The binder covers a patch of the arsenate reductase ArsC from Hyphomicrobiales that runs from the enzyme's N-terminal tail, across a helix and the loop after it, to a helix near the C-terminus. The structures and binding effects described here all come from computation and are not experimental findings.

Target sequence: MAGRTSSTRTKPGQQVPRIFNVLFLCRANSARSIMAESILRKMAPMRFAAFSAGNLPASAVHPMTLATLQKMDCPIENLRPKSWDEFKGLNRVAMDFVFTVCDTLTGEQCPSWPGQPFTAHWAIDDPTLVEGSELQRLAAFRRAADAIANRLSVFTALPIESIDRMSLQTQLRAIGNNPS

Starting binder: QERTLFERYLARRRRAGSSGDGGSPEQQFQNFLDDMKQSIRWLQKRLRKARRSGDDSEQIRILKRNLRYQKRLYRLAQREFRQFMREERRRAQ

The predicted pose of the binder on its target:
């Protein structure tokens, strides 16, 4: 391979970007973390592999989560609540990013994850706590999904492959803060 | 050796617990292209919504950046598909 081959033209296959593994955590893994998993799969399907889990998983994904995702044209196939134990072992795929998306679960309560992923706390209001008519409760789920999508838009726009680790960590934390 | 976009797509689907049977290799490649096209359309819809609502220029700029990147990946995937189809035709002769 002469030194001039790649200098004349970079082949598309040689520049295929890395795919990053992203784990979203919430206690029950039935609403917000499920939303994040589905929305990221839709938003950036070849840049990220999205997963979700909880420490006390529910028996099923909340029906209003599925209704909201379906209305947003986000995937609903193979979504299930699952224990974060599925992601702790050394034989597991290492996560590049782990985000908590609920206010009742912080990084201090999480196990050590293999691979030293970036972590951030992106709290989203719990839509399951909103009381009212079915329409009012569905609107709460949609507001949660839109808040998640907005944060994911900022995340997916970051130059993850070229930014230094400390600057990336700072920007990830900033995504979780409300603008003043 | 870096994997092609299609090979990365298949590996991620397996890790996410998705059904493994997507049909022939040509059909699986077409499904891959369709997923990417749907992502682009989804982002375009969000961008149109942001423009109609008068959202600030930063949100619009972010959506444009994401859309540009997804379109670049789609063009790369289309080139991979053309190479795949050329190789399939050569093997069928």

The binder has three helices. The first lies along the target's tail, the first and second flank target Pro45 and Met46, and the second and third reach the target helix running from Arg142 to Ala157. Each design makes substitutions in the working design, which is the best binder so far and initially the starting one. Residues belong to the binder unless labelled as the target's.

The first design pairs Y9V in helix 1 with M36Q in helix 2, where Tyr9 and Met36 both rest against target Met46. The variant is predicted to bring no gain and no loss, so the working design stands. Gln36 still lies against target Met46, while Val9 only grazes target Ile19. Arg8 and Arg12 lose some contacts, but Asp35 and Gln70 pick up target Pro45 and Ala44, respectively, so the changes may offset each other.

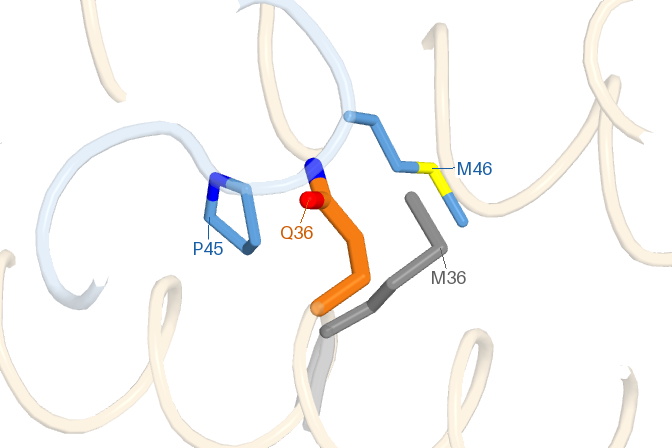
M36Q beside target Pro45 and Met46, with the old side chain in gray, the new one in orange and the target's residues in blue. These views use one predicted model apiece and draw its polar contacts as dashes; the description keeps to bonds found in a majority of the models.

The next design combines R15M and R46F. Arg15, in helix 1, brushes target Asn21, Phe51 and Val93, and Arg46, in helix 2, forms a salt bridge with target Asp146 and a hydrogen bond to target Asn150. Computationally, this binder compares very unfavorably with the working design. Met15 settles against target Val93 and Phe46 against target Ala149 and Asn150. A phenyl ring can supply neither of the arginine's polar interactions, which is a likely cost.

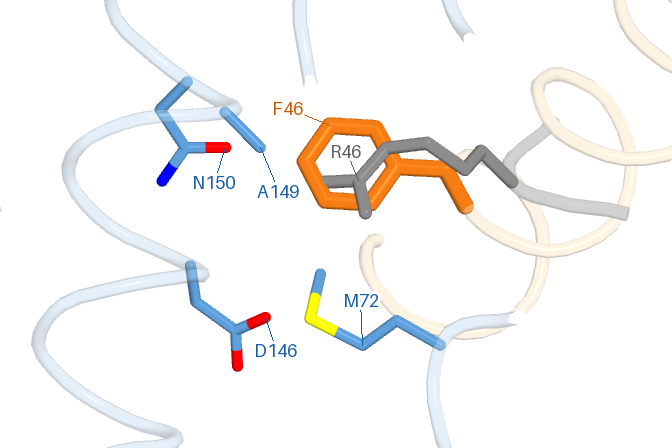
R46F with target Met72, Asp146, Ala149 and Asn150.

E2D shortens Glu2, an N-terminal residue that skims target Gly13 and Gln14, and R46K replaces the arginine bonded to target Asp146 and Asn150. The prediction for this variant is that it binds much worse. Asp2 grazes target Gln15, and Lys46 makes only slight contact with target Ala149. Positive charge alone seems insufficient here, perhaps because lysine lacks the reach and the broad guanidinium group that let arginine engage both partners.

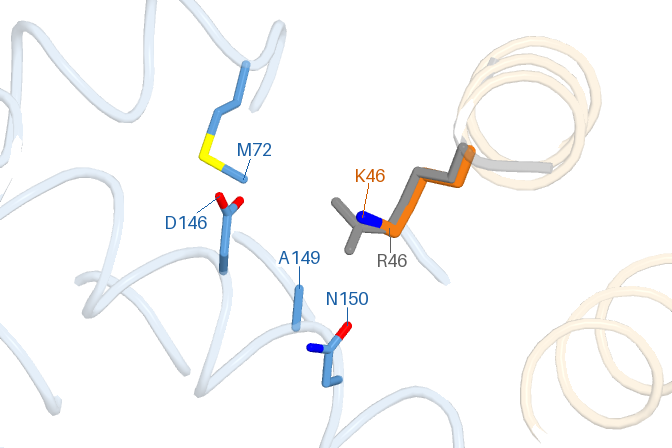
R46K with target Met72, Asp146, Ala149 and Asn150.

R15K changes the arginine lying lightly on target Asn21, Phe51 and Val93. It comes with S39T in helix 2, where Ser39 sits against target Pro45 and hydrogen-bonds to the backbone of target Lys42 and Met43. After these substitutions, the binder is expected to show a large loss in affinity. Lys15 finds no lasting partner, and Thr39 keeps only the bond to target Lys42. Tyr9 and Met36 come away from target Met46, and Leu73 from target Arg47, which suggests that the added methyl group disturbs a close fit.

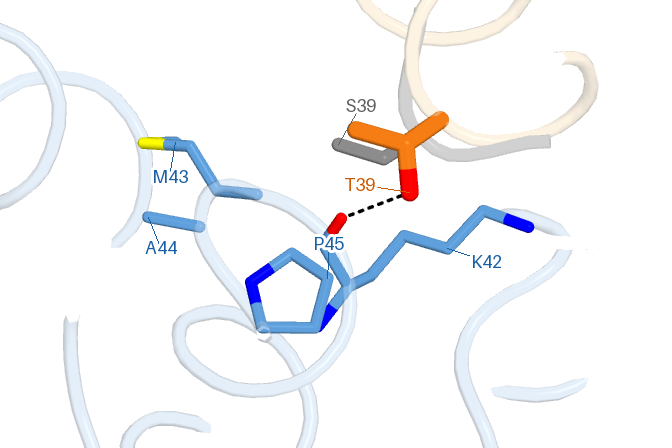
S39T with target Lys42, Met43, Ala44 and Pro45.

R46K, at the position linked to target Asp146 and Asn150, appears again with L63F in helix 3, where Leu63 just reaches target Ser153. There is reason to expect that the pair makes binding far weaker. Phe63 makes fuller contact with target Ser153, but Lys46 only brushes target Asp146, and Arg8 leaves target Val16. Lysine has now failed to reproduce the arginine's bonds alongside two different substitutions, making it the likelier cause.

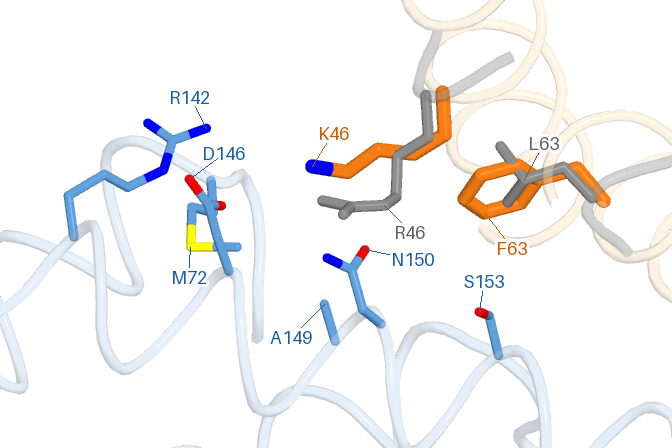
R46K and L63F with target Met72, Arg142, Asp146, Ala149, Asn150 and Ser153.

S39D and R46I both fall in helix 2, replacing the serine bonded to the backbone of target Lys42 and Met43 and the arginine bonded to target Asp146 and Asn150. The variant is dropped, as it is predicted to bind far worse. It cannot be placed reliably on the target, so its contacts are unknown. Aspartate would bring a negative charge up to backbone carbonyls, and isoleucine cannot form a salt bridge, so either could be responsible.

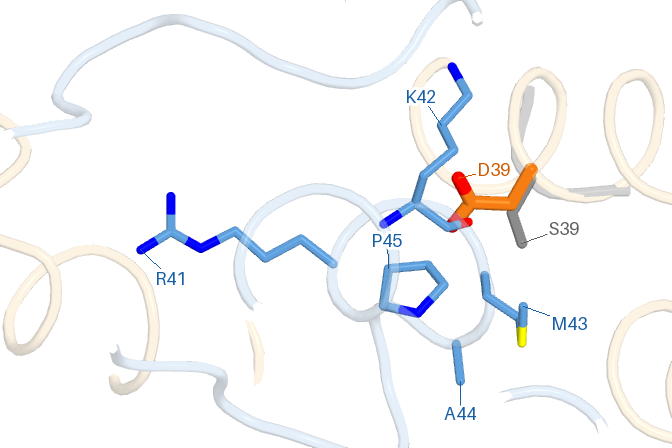
S39D laid onto the working design's pose, with target Arg41, Lys42, Met43, Ala44 and Pro45.

Another design pairs L5H with F32L. Leu5, in helix 1, lies against target Val16 and Met46, and Phe32, in helix 2, also touches target Met46. In the calculations, this binder fares far worse than the working design, and no trustworthy binding arrangement emerges. A more polar residue at one position and a smaller one at the other plausibly loosen the hydrophobic cluster around that methionine, though their effects cannot be separated.

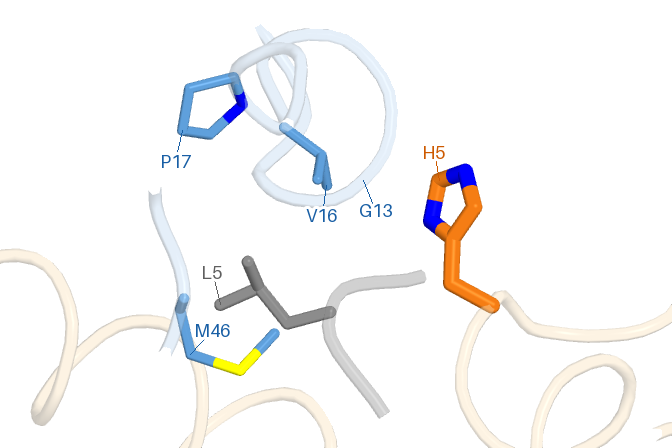
L5H laid onto the working design's pose, with target Gly13, Val16, Pro17 and Met46.

N66D and R79Y are both in helix 3. Asn66 nestles against target Thr156 and Ala157, hydrogen-bonding to Thr156 and to the backbone of target Ser153 and Ala157, while Arg79 has no consistent partner. The upshot is much weaker predicted binding. Tyr79 reaches target Pro12, but Asp66 retains only the bond to target Thr156, and Arg65 loses target Ala157. Unlike asparagine, aspartate has no side-chain NH to donate to backbone carbonyls, which may explain the loss.

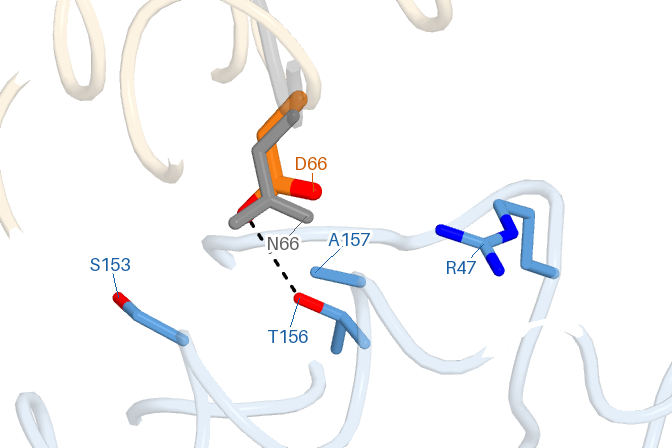
N66D with target Arg47, Ser153, Thr156 and Ala157.

R12H alters a helix 1 arginine that touches target Pro45 and Ala49 and hydrogen-bonds to the proline's backbone. It is paired with S19R, at a loop position that makes no regular contact. After these substitutions, predicted affinity is about level with the working design, which is retained. His12 keeps only the contact with target Ala49, and Arg19 does not engage the target. The bond from Arg12 to target Pro45 appears dispensable, as it is also lost without a net penalty in the first design.

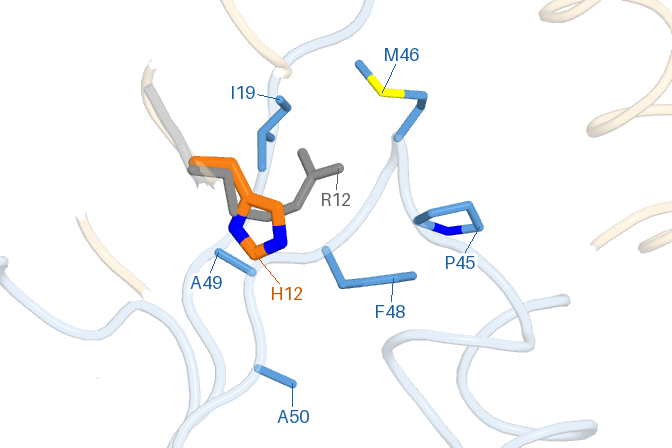
R12H with target Ile19, Pro45, Met46, Phe48, Ala49 and Ala50.

R65N and R79Q remove two arginines from helix 3, of which Arg65 leans on target Ala157 and Arg79 has no stable contact. Binding can be expected to become much weaker. Neither new residue holds on to the target. Asparagine is probably too short to reach target Ala157, but that small contact does not readily explain so large a drop. Both designs that replace Arg79 do badly, so a role for it cannot be excluded.

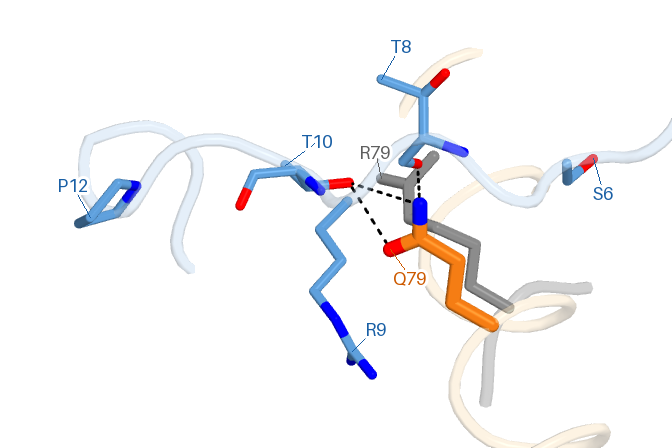
R79Q with target Ser6, Thr8, Arg9, Thr10 and Pro12.

R3L changes Arg3, which skims target Gly13 and Val16, and S39Q lengthens the serine tucked against target Lys42, Met43 and Pro45. This variant is set aside, with far poorer predicted binding. The model gives it no dependable position on the target. Glutamine may be too large for the site, in line with the threonine and aspartate designs, although each of them also carries a second substitution.

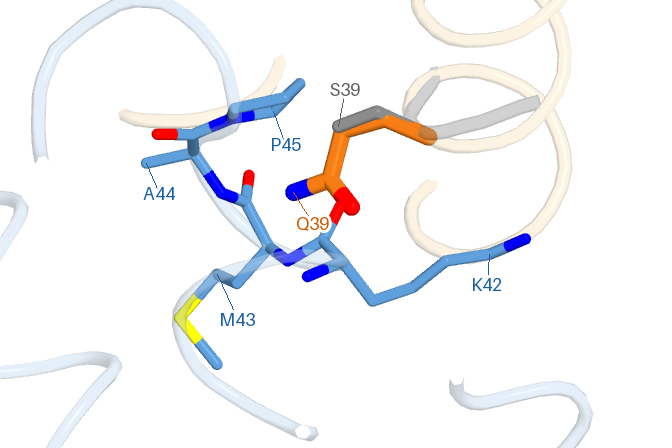
S39Q laid onto the working design's pose, with target Lys42, Met43, Ala44 and Pro45.

R46M replaces the partner of target Asp146 and Asn150, and I62N replaces a helix 3 isoleucine resting on target Ser153 and Val154. Computationally, the binder carrying them compares unfavorably with the working design, though less severely than the earlier position 46 variants. Met46 of the binder only grazes target Ala149, and Asn62 touches target Ala157 instead of the isoleucine's partners. The missing salt bridge and the lost hydrophobic contact probably both contribute.

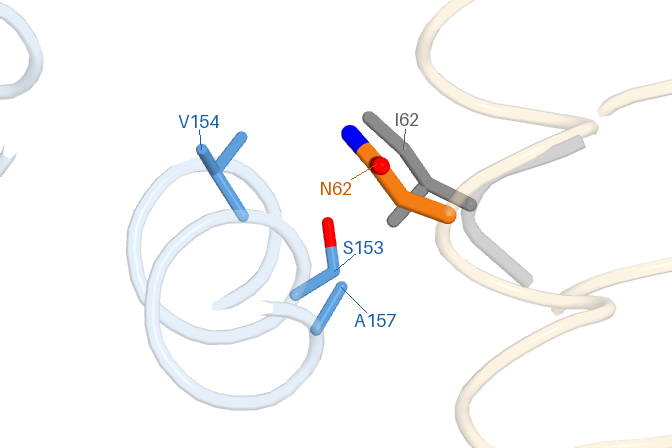
I62N with target Ser153, Val154 and Ala157.

A16Q extends Ala16, a helix 1 residue just within reach of target Arg41, and K45R changes the helix 2 lysine that forms a salt bridge with target Asp73. The prediction here is that the variant binds better, and it becomes the working design, with both substitutions carried forward. Gln16 lies against target Arg41, Ala49 and Phe51 and hydrogen-bonds to the backbone of target Ala50. Arg45 preserves the salt bridge, and the Gly17 backbone gains a hydrogen bond to target Asn78. The new contacts point to glutamine filling space that alanine leaves empty, although it is not tested alone.

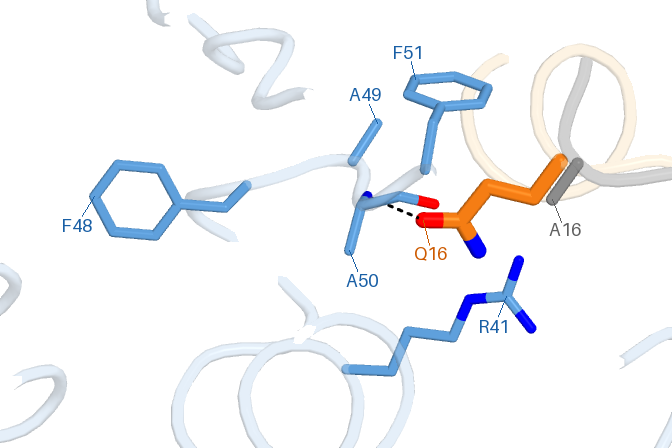
A16Q with target Arg41, Phe48, Ala49, Ala50 and Phe51.

Q16W then replaces that glutamine, with its contacts to target Arg41, Ala49, Ala50 and Phe51, and N66I replaces the asparagine bonded to target Ser153 and Thr156. After these substitutions, the model shows a large loss in affinity. Trp16 keeps the glutamine's contacts except target Ala49, while Ile66 touches target Ser153 and Ala157 without hydrogen bonds. The binder shifts, and Trp42 loses target Ile39. Losing the amide at position 66 would fit the N66D result, but the bulk of Trp16 may also matter.

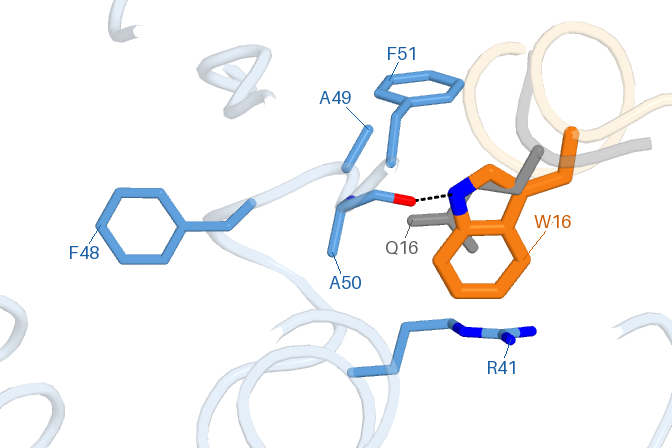
Q16W with target Arg41, Phe48, Ala49, Ala50 and Phe51.

W42F is paired with L76W. Trp42, in helix 2, sits among target Ile39, Lys42, Met43, Met72 and Cys74 and hydrogen-bonds to the backbone of that Met72, whereas Leu76, in helix 3, has no persistent contact. There is reason to expect stronger binding, and both substitutions join the working design. Phe42 gives up target Met72 but keeps the other neighbors, and Trp76 spreads over target Gln14, Val16 and Pro17. Arg46 adds a bond to the backbone of target Asp146, while Arg8 loses one to target Val16 and Leu73 leaves target Arg47. The gain plausibly comes from the large ring covering the target's tail, though Phe42 may contribute.

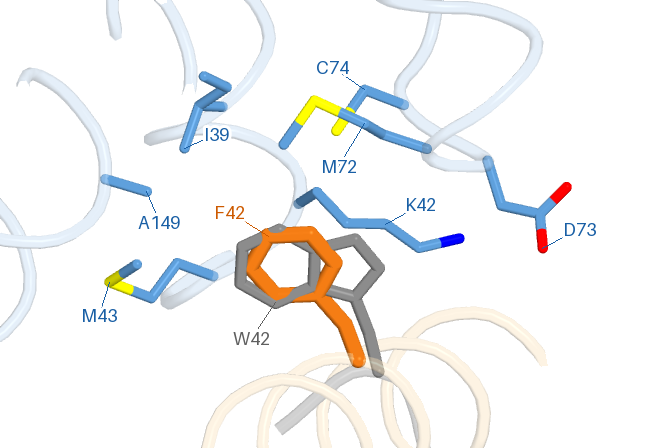
W42F with target Ile39, Lys42, Met43, Met72, Asp73, Cys74 and Ala149.

R8V shortens a helix 1 arginine that lies across target Val16, Ile19 and Met46 and hydrogen-bonds to the backbone of target Pro17. It comes with Q83D in helix 3, where Gln83 brushes target Thr8. The variant is dropped, with much weaker predicted binding. Val8 reaches only target Ile19, and Asp83 has no regular partner. The binder shifts, Tyr9 leaves target Met46, and Arg46 and Gln59 lose bonds to the backbone of target Asp146 and Asn150, respectively. The long arginine probably helps hold the binder in register.

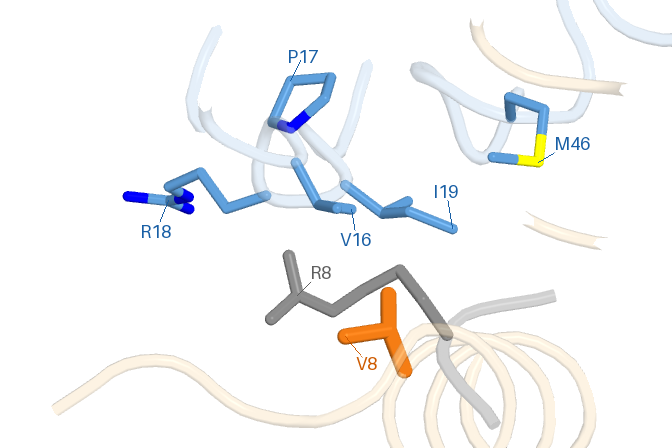
R8V with target Val16, Pro17, Arg18, Ile19 and Met46.

The best design overall carries A16Q, W42F, K45R and L76W. It is predicted to bind far better than the starting binder, and its interface is modelled with confidence.

Final binder: QERTLFERYLARRRRQGSSGDGGSPEQQFQNFLDDMKQSIRFLQRRLRKARRSGDDSEQIRILKRNLRYQKRLYRWAQREFRQFMREERRRAQ

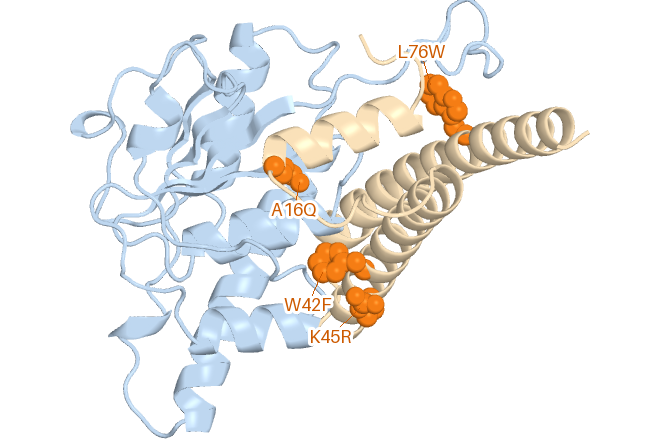
The whole final complex, with the target in pale blue, the binder in pale orange and the side chains that differ from the start as orange spheres.

Since every design changes two positions, the target's preferences are inferences. The predictions most consistently favor arginine at binder position 46, facing target Asp146 and Asn150, and a small hydrogen-bond donor, serine, at 39 against the backbone of target Lys42 and Met43. They also favor asparagine at 66 beside target Ser153 and Thr156, a long arginine at 8 along the target's tail, and hydrophobic Leu5 and Phe32 around target Met46. The predicted gains come with glutamine at 16 near target Ala50 plus arginine at 45 opposite target Asp73, and with phenylalanine at 42 near target Met43 plus tryptophan at 76 over target Val16 and Pro17. Positions 9, 12, 19 and 36 look more tolerant. The predictions argue against replacing Arg46, even with lysine, enlarging Ser39, removing the amide of Asn66 or shortening Arg8, and they suggest caution in changing Arg15, Ile62, Arg65 and Arg79.